Engineer: The surface this binder covers is a largely helical patch of the transcription factor Pcc1, from an unclassified member of Candidatus Micrarchaeota.

The target sequence is: MKKSKAKHEFINEHRDELRVRCKDDAQAKAVHAALCGNSYNTARVHAKVSKSGTAVVVSISGKDAGIVRASLNGYKRALKIIHAVEGAL

The starting design, a 94-residue minibinder, is: MSIEELLKLFAKKALKALDEATEEVLKEKGVKGKKAEKIRKIMKSEKPAIGFDVKKRRESIKNIKSEKEREEKAEKFLKALKKTFKEIVEDLAN

The two are predicted to dock like this:
Amino acid sequence: MKKSKAKHEFINEHRDELRVRCKDDAQAKAVHAALCGNSYNTARVHAKVSKSGTAVVVSISGKDAGIVRASLNGYKRALKIIHAVEGAL
Amino acid sequence: MSIEELLKLFAKKALKALDEATEEVLKEKGVKGKKAEKIRKIMKSEKPAIGFDVKKRRESIKNIKSEKEREEKAEKFLKALKKTFKEIVEDLAN
Repeated sequence: MKKSKAKHEFINEHRDELRVRCKDDAQAKAVHAALCGNSYNTARVHAKVSKSGTAVVVSISGKDAGIVRASLNGYKRALKIIHAVEGAL
Repeated sequence: MSIEELLKLFAKKALKALDEATEEVLKEKGVKGKKAEKIRKIMKSEKPAIGFDVKKRRESIKNIKSEKEREEKAEKFLKALKKTFKEIVEDLAN
């Protein structure tokens, strides 16, 4: 079943983060759910979407800075689509 | 039209608006070939976020009793969404 034992995965790993502050818990739950459904994980990049209070955090890591940046930009685009609805209301 | 039918039609129209916005901007910017295909692929990857928005709109629309008001709200949202899609494609084309 399991399992990799790597604790320090890659010393030269590229990392980036997108932090979204929402106006309330309900919005944070909605944004978290939407970003979880919008997967950009590949063999070369790992993304984790988590919620902390009214903040949603996307943590991205990988060996290639370009791929990490591309994954981050995908999450930014998803957010833009999600927020367009709120603006129209 | 039933609420379920309206939401299904809305989802179809949102996905159509995504494709239309993509092609309109690619044509306007003269983007062709491999770069155009890459942009199309990126825009298609946004479909899960569109699906989430449709589900959230279902909740917002369910308590509106007027069929006309429900349809007007859906149309307003489609307009905003297409504008956002165009902005995204314009950024990718630059």

Analyst: All structures and binding effects here are computed, and would need confirming by experiment.

Engineer: Is T84→L/E87→W worth making in the binder?

Analyst: Probably not; binding is predicted to fall. Both mutations make helix 3 more hydrophobic, but neither the start nor this variant is placed reliably on the target, so contacts cannot explain the drop.

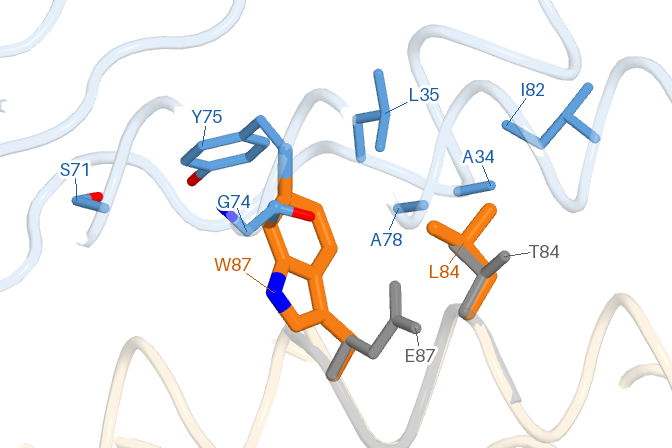
T84→L/E87→W near target A34, Y75 and I82, with the old binder overlaid on the new pose, old side chains gray, new ones orange and target residues blue. Each close-up shows one of several predicted models, with close polar atoms joined by dashes; the text counts only contacts that most of the models share.

Engineer: Is E46→R a gain or a loss against the start?

Analyst: A predicted loss. It reverses a charge on binder helix 2, but without a dependable pose before or after, the cause is uncertain.

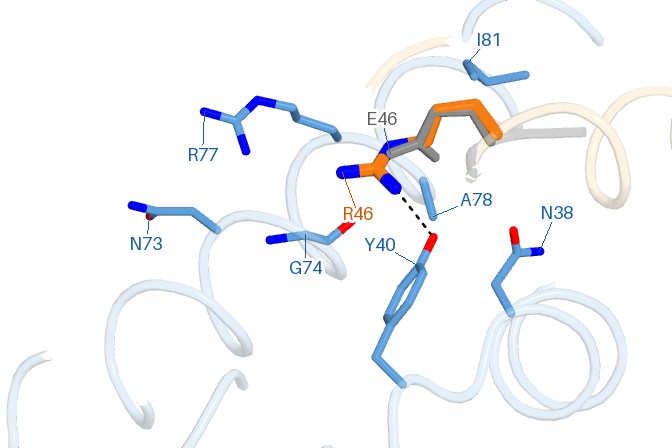
E46→R near target Y40, R77 and I81.

Engineer: Does R57→K/T84→R weaken or strengthen the grip?

Analyst: It is expected to weaken it. Helix 2 keeps its positive charge at 57 and helix 3 gains one at 84. The binder still has no clear placement to interpret, and the start remains the current lead.

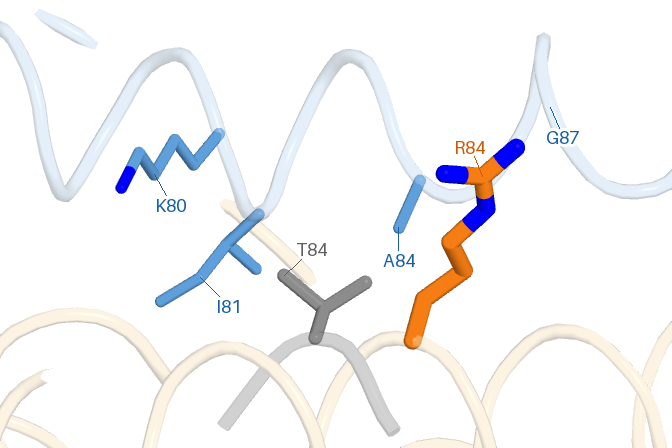
T84→R near target K80, I81 and A84.

Engineer: What does R57→L do to the interaction?

Analyst: It tightens it greatly in the prediction, and becomes the current lead. The binder now takes a defined pose, yet its L57 makes no consistent contact with the target, so direct contacts don't explain the gain. Leucine may stabilize helix 2 or remove an awkward charge.

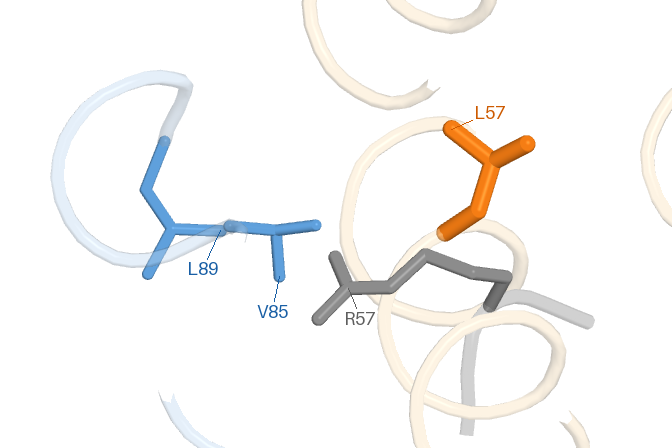
R57→L with target V85 and L89.

Engineer: Does E46→M/K56→Y bind more tightly than that lead?

Analyst: No; modelled binding is far weaker. Binder E46 forms a hydrogen bond to target Y40 and a salt bridge with target R77. Methionine keeps the packing against target R77 and I81 but loses both polar links. Binder Y56 reaches target A30 and V85, where lysine only grazes V85 and E86. Binder I42, D53 and K73 also lose contacts, so the cost may be spread widely.

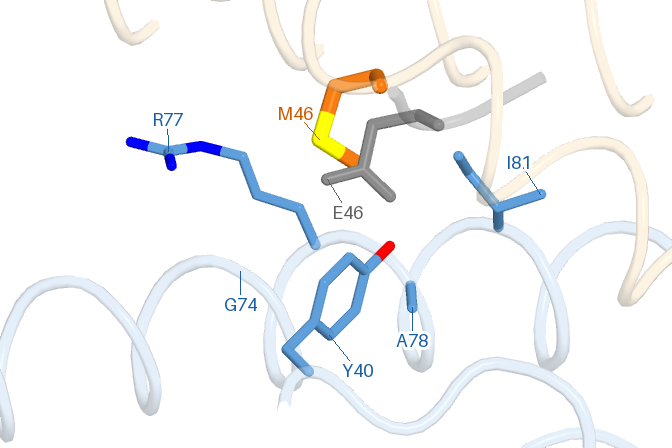
E46→M near target Y40, R77 and I81.

Engineer: Is E46→D/I88→W worth it?

Analyst: Probably not; binding is predicted to fall sharply, with no reliable pose left. Aspartate may be too short to reach glutamate's partners. On helix 3, tryptophan may be too bulky for the space where binder I88 meets target R77, K80 and I81. Either could be responsible.

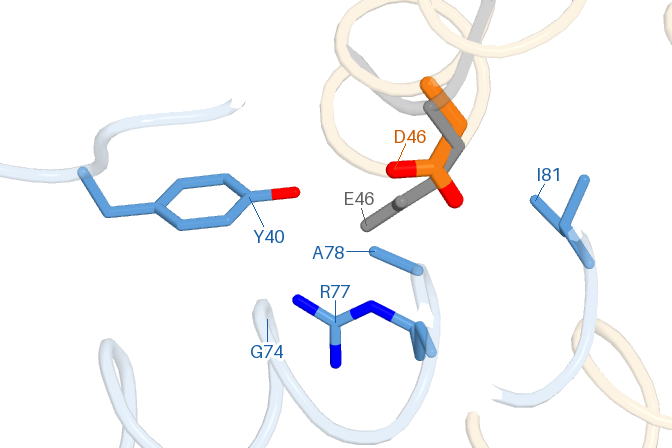
E46→D overlaid on the earlier pose, near target Y40 and R77.

Engineer: Would you call F52→I/D53→L a gain or a loss?

Analyst: A loss, by the prediction. On helix 2, F52 spans target A30, A34 and I82, while isoleucine keeps only A34. Binder L53 extends that position's packing from target I81 to I82 and V85. Elsewhere, binder E87 gains a salt bridge and K73 loses a hydrogen bond. The added contacts may not make up for the missing ring.

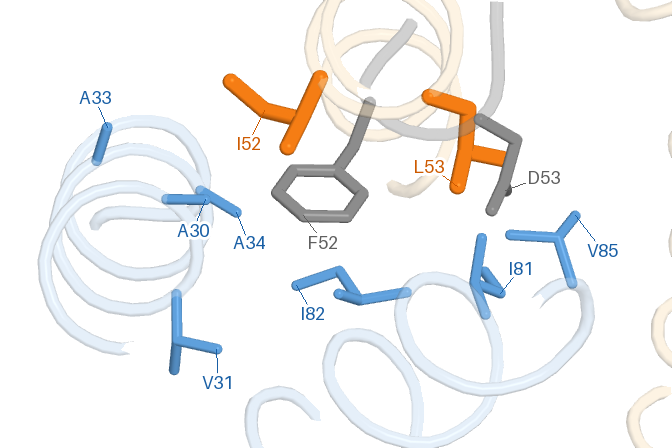
F52→I/D53→L near target A30, A34, I82 and V85.

Engineer: Does K55→W/K56→V weaken or strengthen the grip?

Analyst: It strengthens the computed grip, and both mutations join R57→L in the current lead. On helix 2, K55 has no lasting partner, whereas tryptophan lies across target A26, Q27 and A30. Valine rests on target V85, which lysine merely brushes. Binder P48 gains target G37, and binder F52 trades target A34 for Q27, although binder D91 loses its salt bridge to target K80. Burying more nonpolar surface plausibly accounts for the pair's gain.

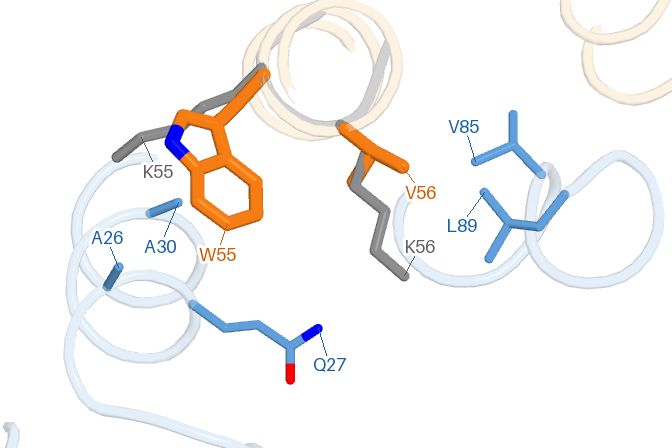
K55→W/K56→V near target A26, Q27, A30 and V85, with the old binder overlaid on the new pose.

Engineer: Tell me what F77→L does to the interaction.

Analyst: It is predicted to loosen it. From helix 3, F77 covers target V85, A88 and L89, and the smaller leucine misses L89. Binder V56 picks up that residue amid other contact shifts, but the ring's reach seems hard to replace.

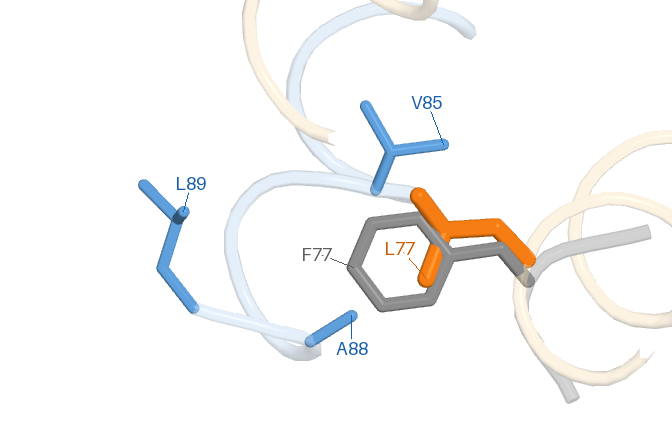
F77→L near target V85, A88 and L89.

Engineer: Does E46→L/F52→Y bind more tightly than the current lead?

Analyst: Yes, tighter binding is predicted, and both mutations carry forward. Leucine gives up glutamate's hydrogen bonds and its salt bridge to target R77, and sits against target R77, A78 and I81. Tyrosine keeps the ring's contacts with target Q27, A30, V31 and I82 and adds a hydrogen bond to Q27. The polar links at binder position 46 thus appear dispensable here, though neither mutation can be credited alone.

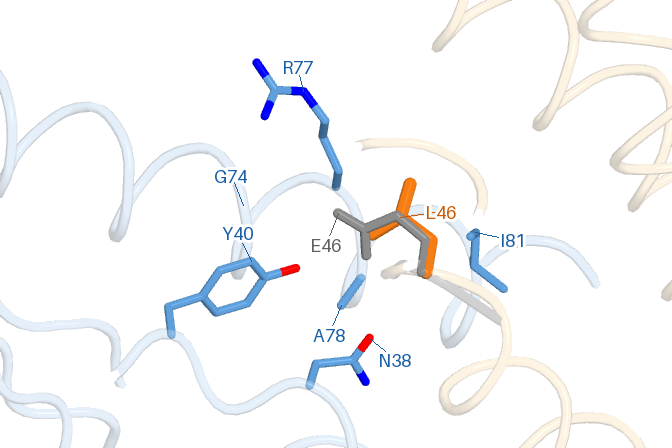
E46→L near target Y40, R77, A78 and I81.

Engineer: How about L81→R/L92→K? Worth it?

Analyst: Probably not; a steep fall in binding is expected. These helix 3 leucines touch target V85 and R77 respectively, and the variant has no trustworthy pose. Arginine would bring charge to a nonpolar contact, and lysine would face another positive side chain, so both are plausible causes.

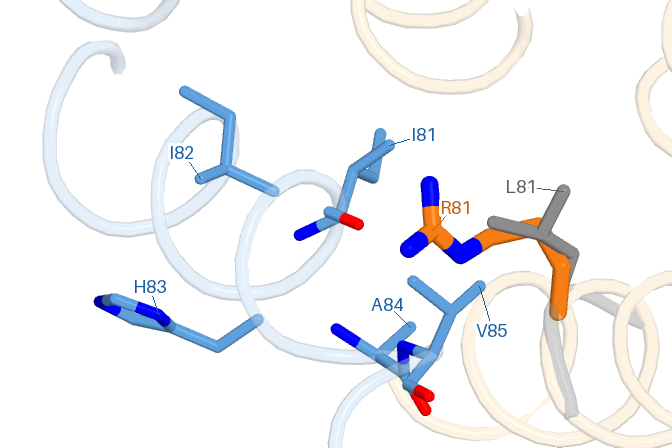
L81→R overlaid on the earlier pose, near target I81 and V85.

Engineer: Is F85→L/L92→Y a gain or a loss?

Analyst: A computed loss. On helix 3, position 85 still meets target I81 and position 92 still meets target R77. However, binder L81 loses target V85 and binder T84 loses target I81, even as the salt bridge from binder D91 returns. The altered side-chain sizes may shift how the helix sits.

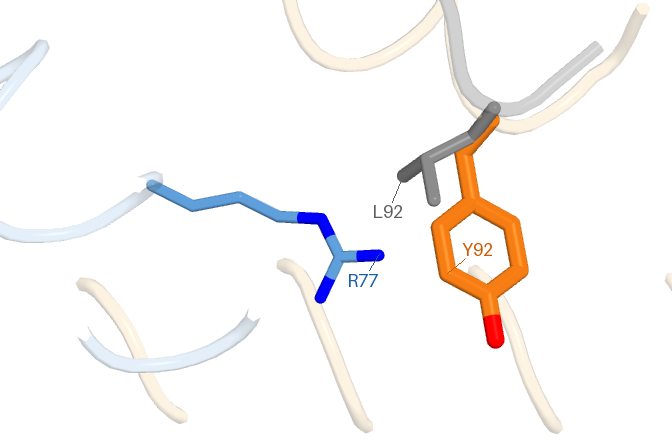
L92→Y beside target R77.

Engineer: Which way does V56→K/I88→K move the grip?

Analyst: It weakens it severely in the prediction, and the pose becomes uncertain. Binder V56 covers target V85, while binder I88 lies against target R77, K80 and I81. Earlier leads hold a pose with lysine at 56, so suspicion falls more on the new charge at 88, facing two basic residues, though it is never changed alone.

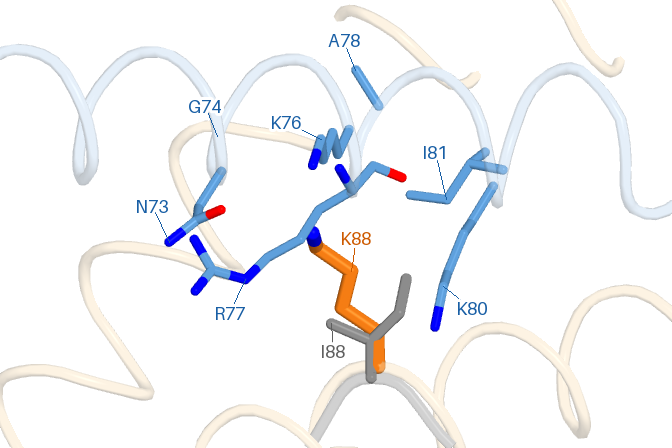
I88→K overlaid on the earlier pose, near target R77, K80 and I81.

Engineer: What does D53→A/V56→A do to the interaction?

Analyst: Nothing notable; predicted binding holds, and the current lead stays. Binder D53 rests on target I81 and V85, and binder V56 on that same valine, whereas the alanines only skim the surface. New contacts from binder I42, P48 and Y52 may compensate.

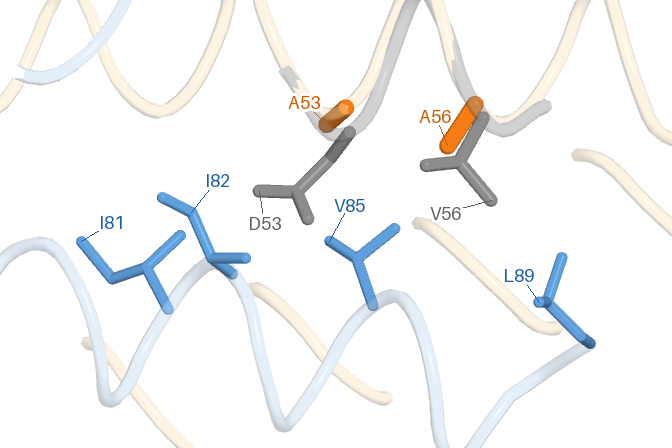
D53→A/V56→A near target I81, V85 and L89.

Engineer: Does A49→H bind more tightly than the current lead?

Analyst: No; expected binding is weaker. Histidine keeps this helix 2 alanine's contacts with target A78 and I81 and adds a hydrogen bond to the backbone of target A34. But binder L46, Y52 and T84 each lose a packing contact, suggesting that the larger side chain pushes its surroundings out of place.

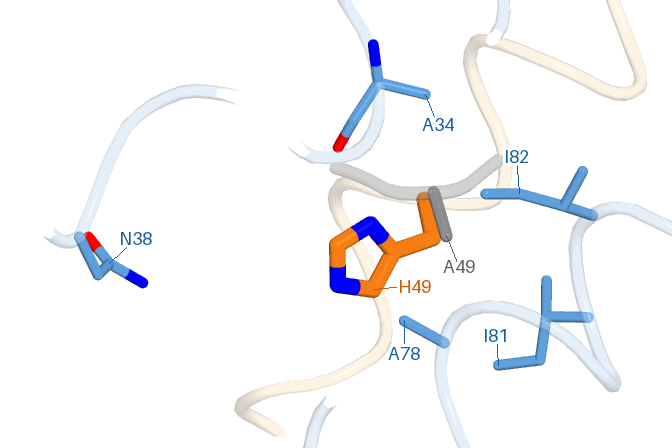
A49→H near target A34, A78 and I81.

Engineer: Is Y52→I/W55→N worth making?

Analyst: Probably not; a large drop in binding is predicted. Isoleucine still reaches target A30, V31 and I82 and adds A34, but loses Q27 and its hydrogen bond. Asparagine scarcely reaches target A30, where tryptophan also covers A26 and Q27. Removing both rings probably leaves much of that target helix exposed.

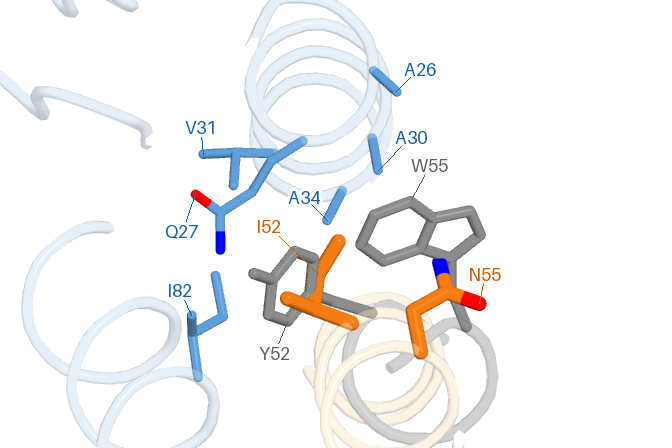
Y52→I/W55→N near target A26, Q27, A30 and V31.

Engineer: And Y52→E/F85→Y, gain or loss?

Analyst: A heavy predicted loss, with no dependable pose. Glutamate would put a charge where binder Y52 meets the nonpolar target residues A30, V31 and I82. Tyrosine would add a hydroxyl where binder F85 meets target I81. Burying either polar group without a partner could be costly.

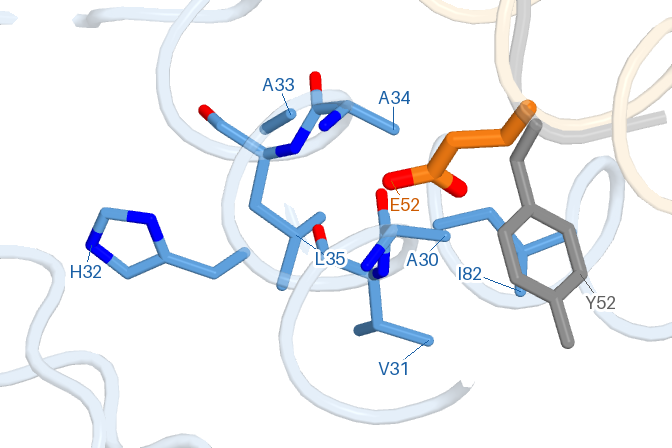
Y52→E overlaid on the earlier pose, near target A30, V31 and I82.

Engineer: Does P48→R/K76→F weaken or strengthen the grip?

Analyst: It weakens the modelled grip. On helix 2, arginine touches target G37 just as proline does. On helix 3, lysine leans on target A88, but phenylalanine finds no stable partner. That lost contact may matter, as may replacing proline's rigid backbone.

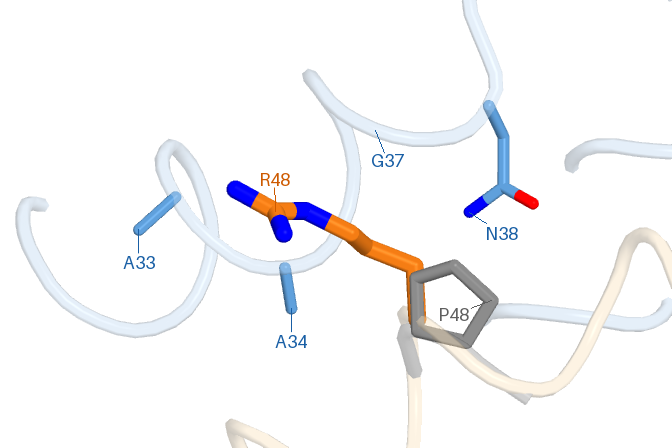
P48→R near target A34, G37 and N38.

Engineer: Which design comes out best overall?

Analyst: The one carrying E46→L/F52→Y/K55→W/K56→V/R57→L. It is predicted to bind far better than the start, with a confidently modelled interface.

Its sequence is: MSIEELLKLFAKKALKALDEATEEVLKEKGVKGKKAEKIRKIMKSLKPAIGYDVWVLRESIKNIKSEKEREEKAEKFLKALKKTFKEIVEDLAN

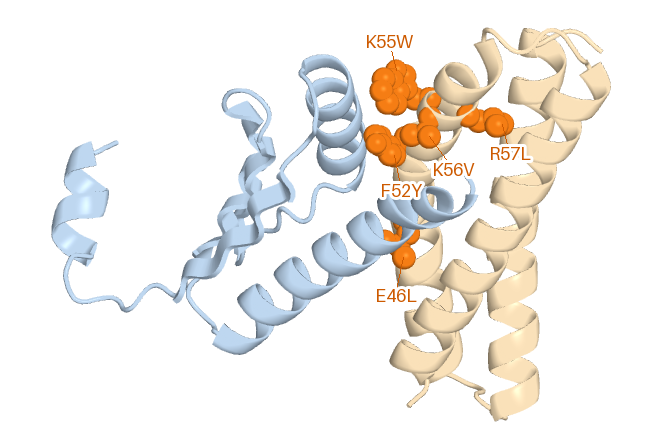
The final complex, with the target pale blue, the binder pale orange and side chains that differ from the start as orange spheres.

Engineer: So what does this target want from a binder?

Analyst: The predictions favor a mostly nonpolar face built from two helices. On binder helix 2, they favor aromatic rings at 52 and 55, with tyrosine hydrogen-bonding to target Q27 and tryptophan lying over target A26, Q27 and A30. Leucine at 46 and a small alanine at 49 fit against target A78 and I81. Binder positions 53 and 56 tolerate alanine together, and leucine is strongly favored over arginine at 57 despite lacking a regular contact.

On binder helix 3, they favor keeping F77 over target V85, A88 and L89. Binder L81, T84, F85, I88 and L92 form an uncharged strip along the target helix from V85 back to R77.

They disfavor histidine's bulk at binder position 49, shrinking the interface rings, and adding charge to the nonpolar face, particularly positive charge opposite target R77 and K80. Much of this rests on paired mutations, so the preferences at binder positions 49, 57 and 77 are the most clearly isolated.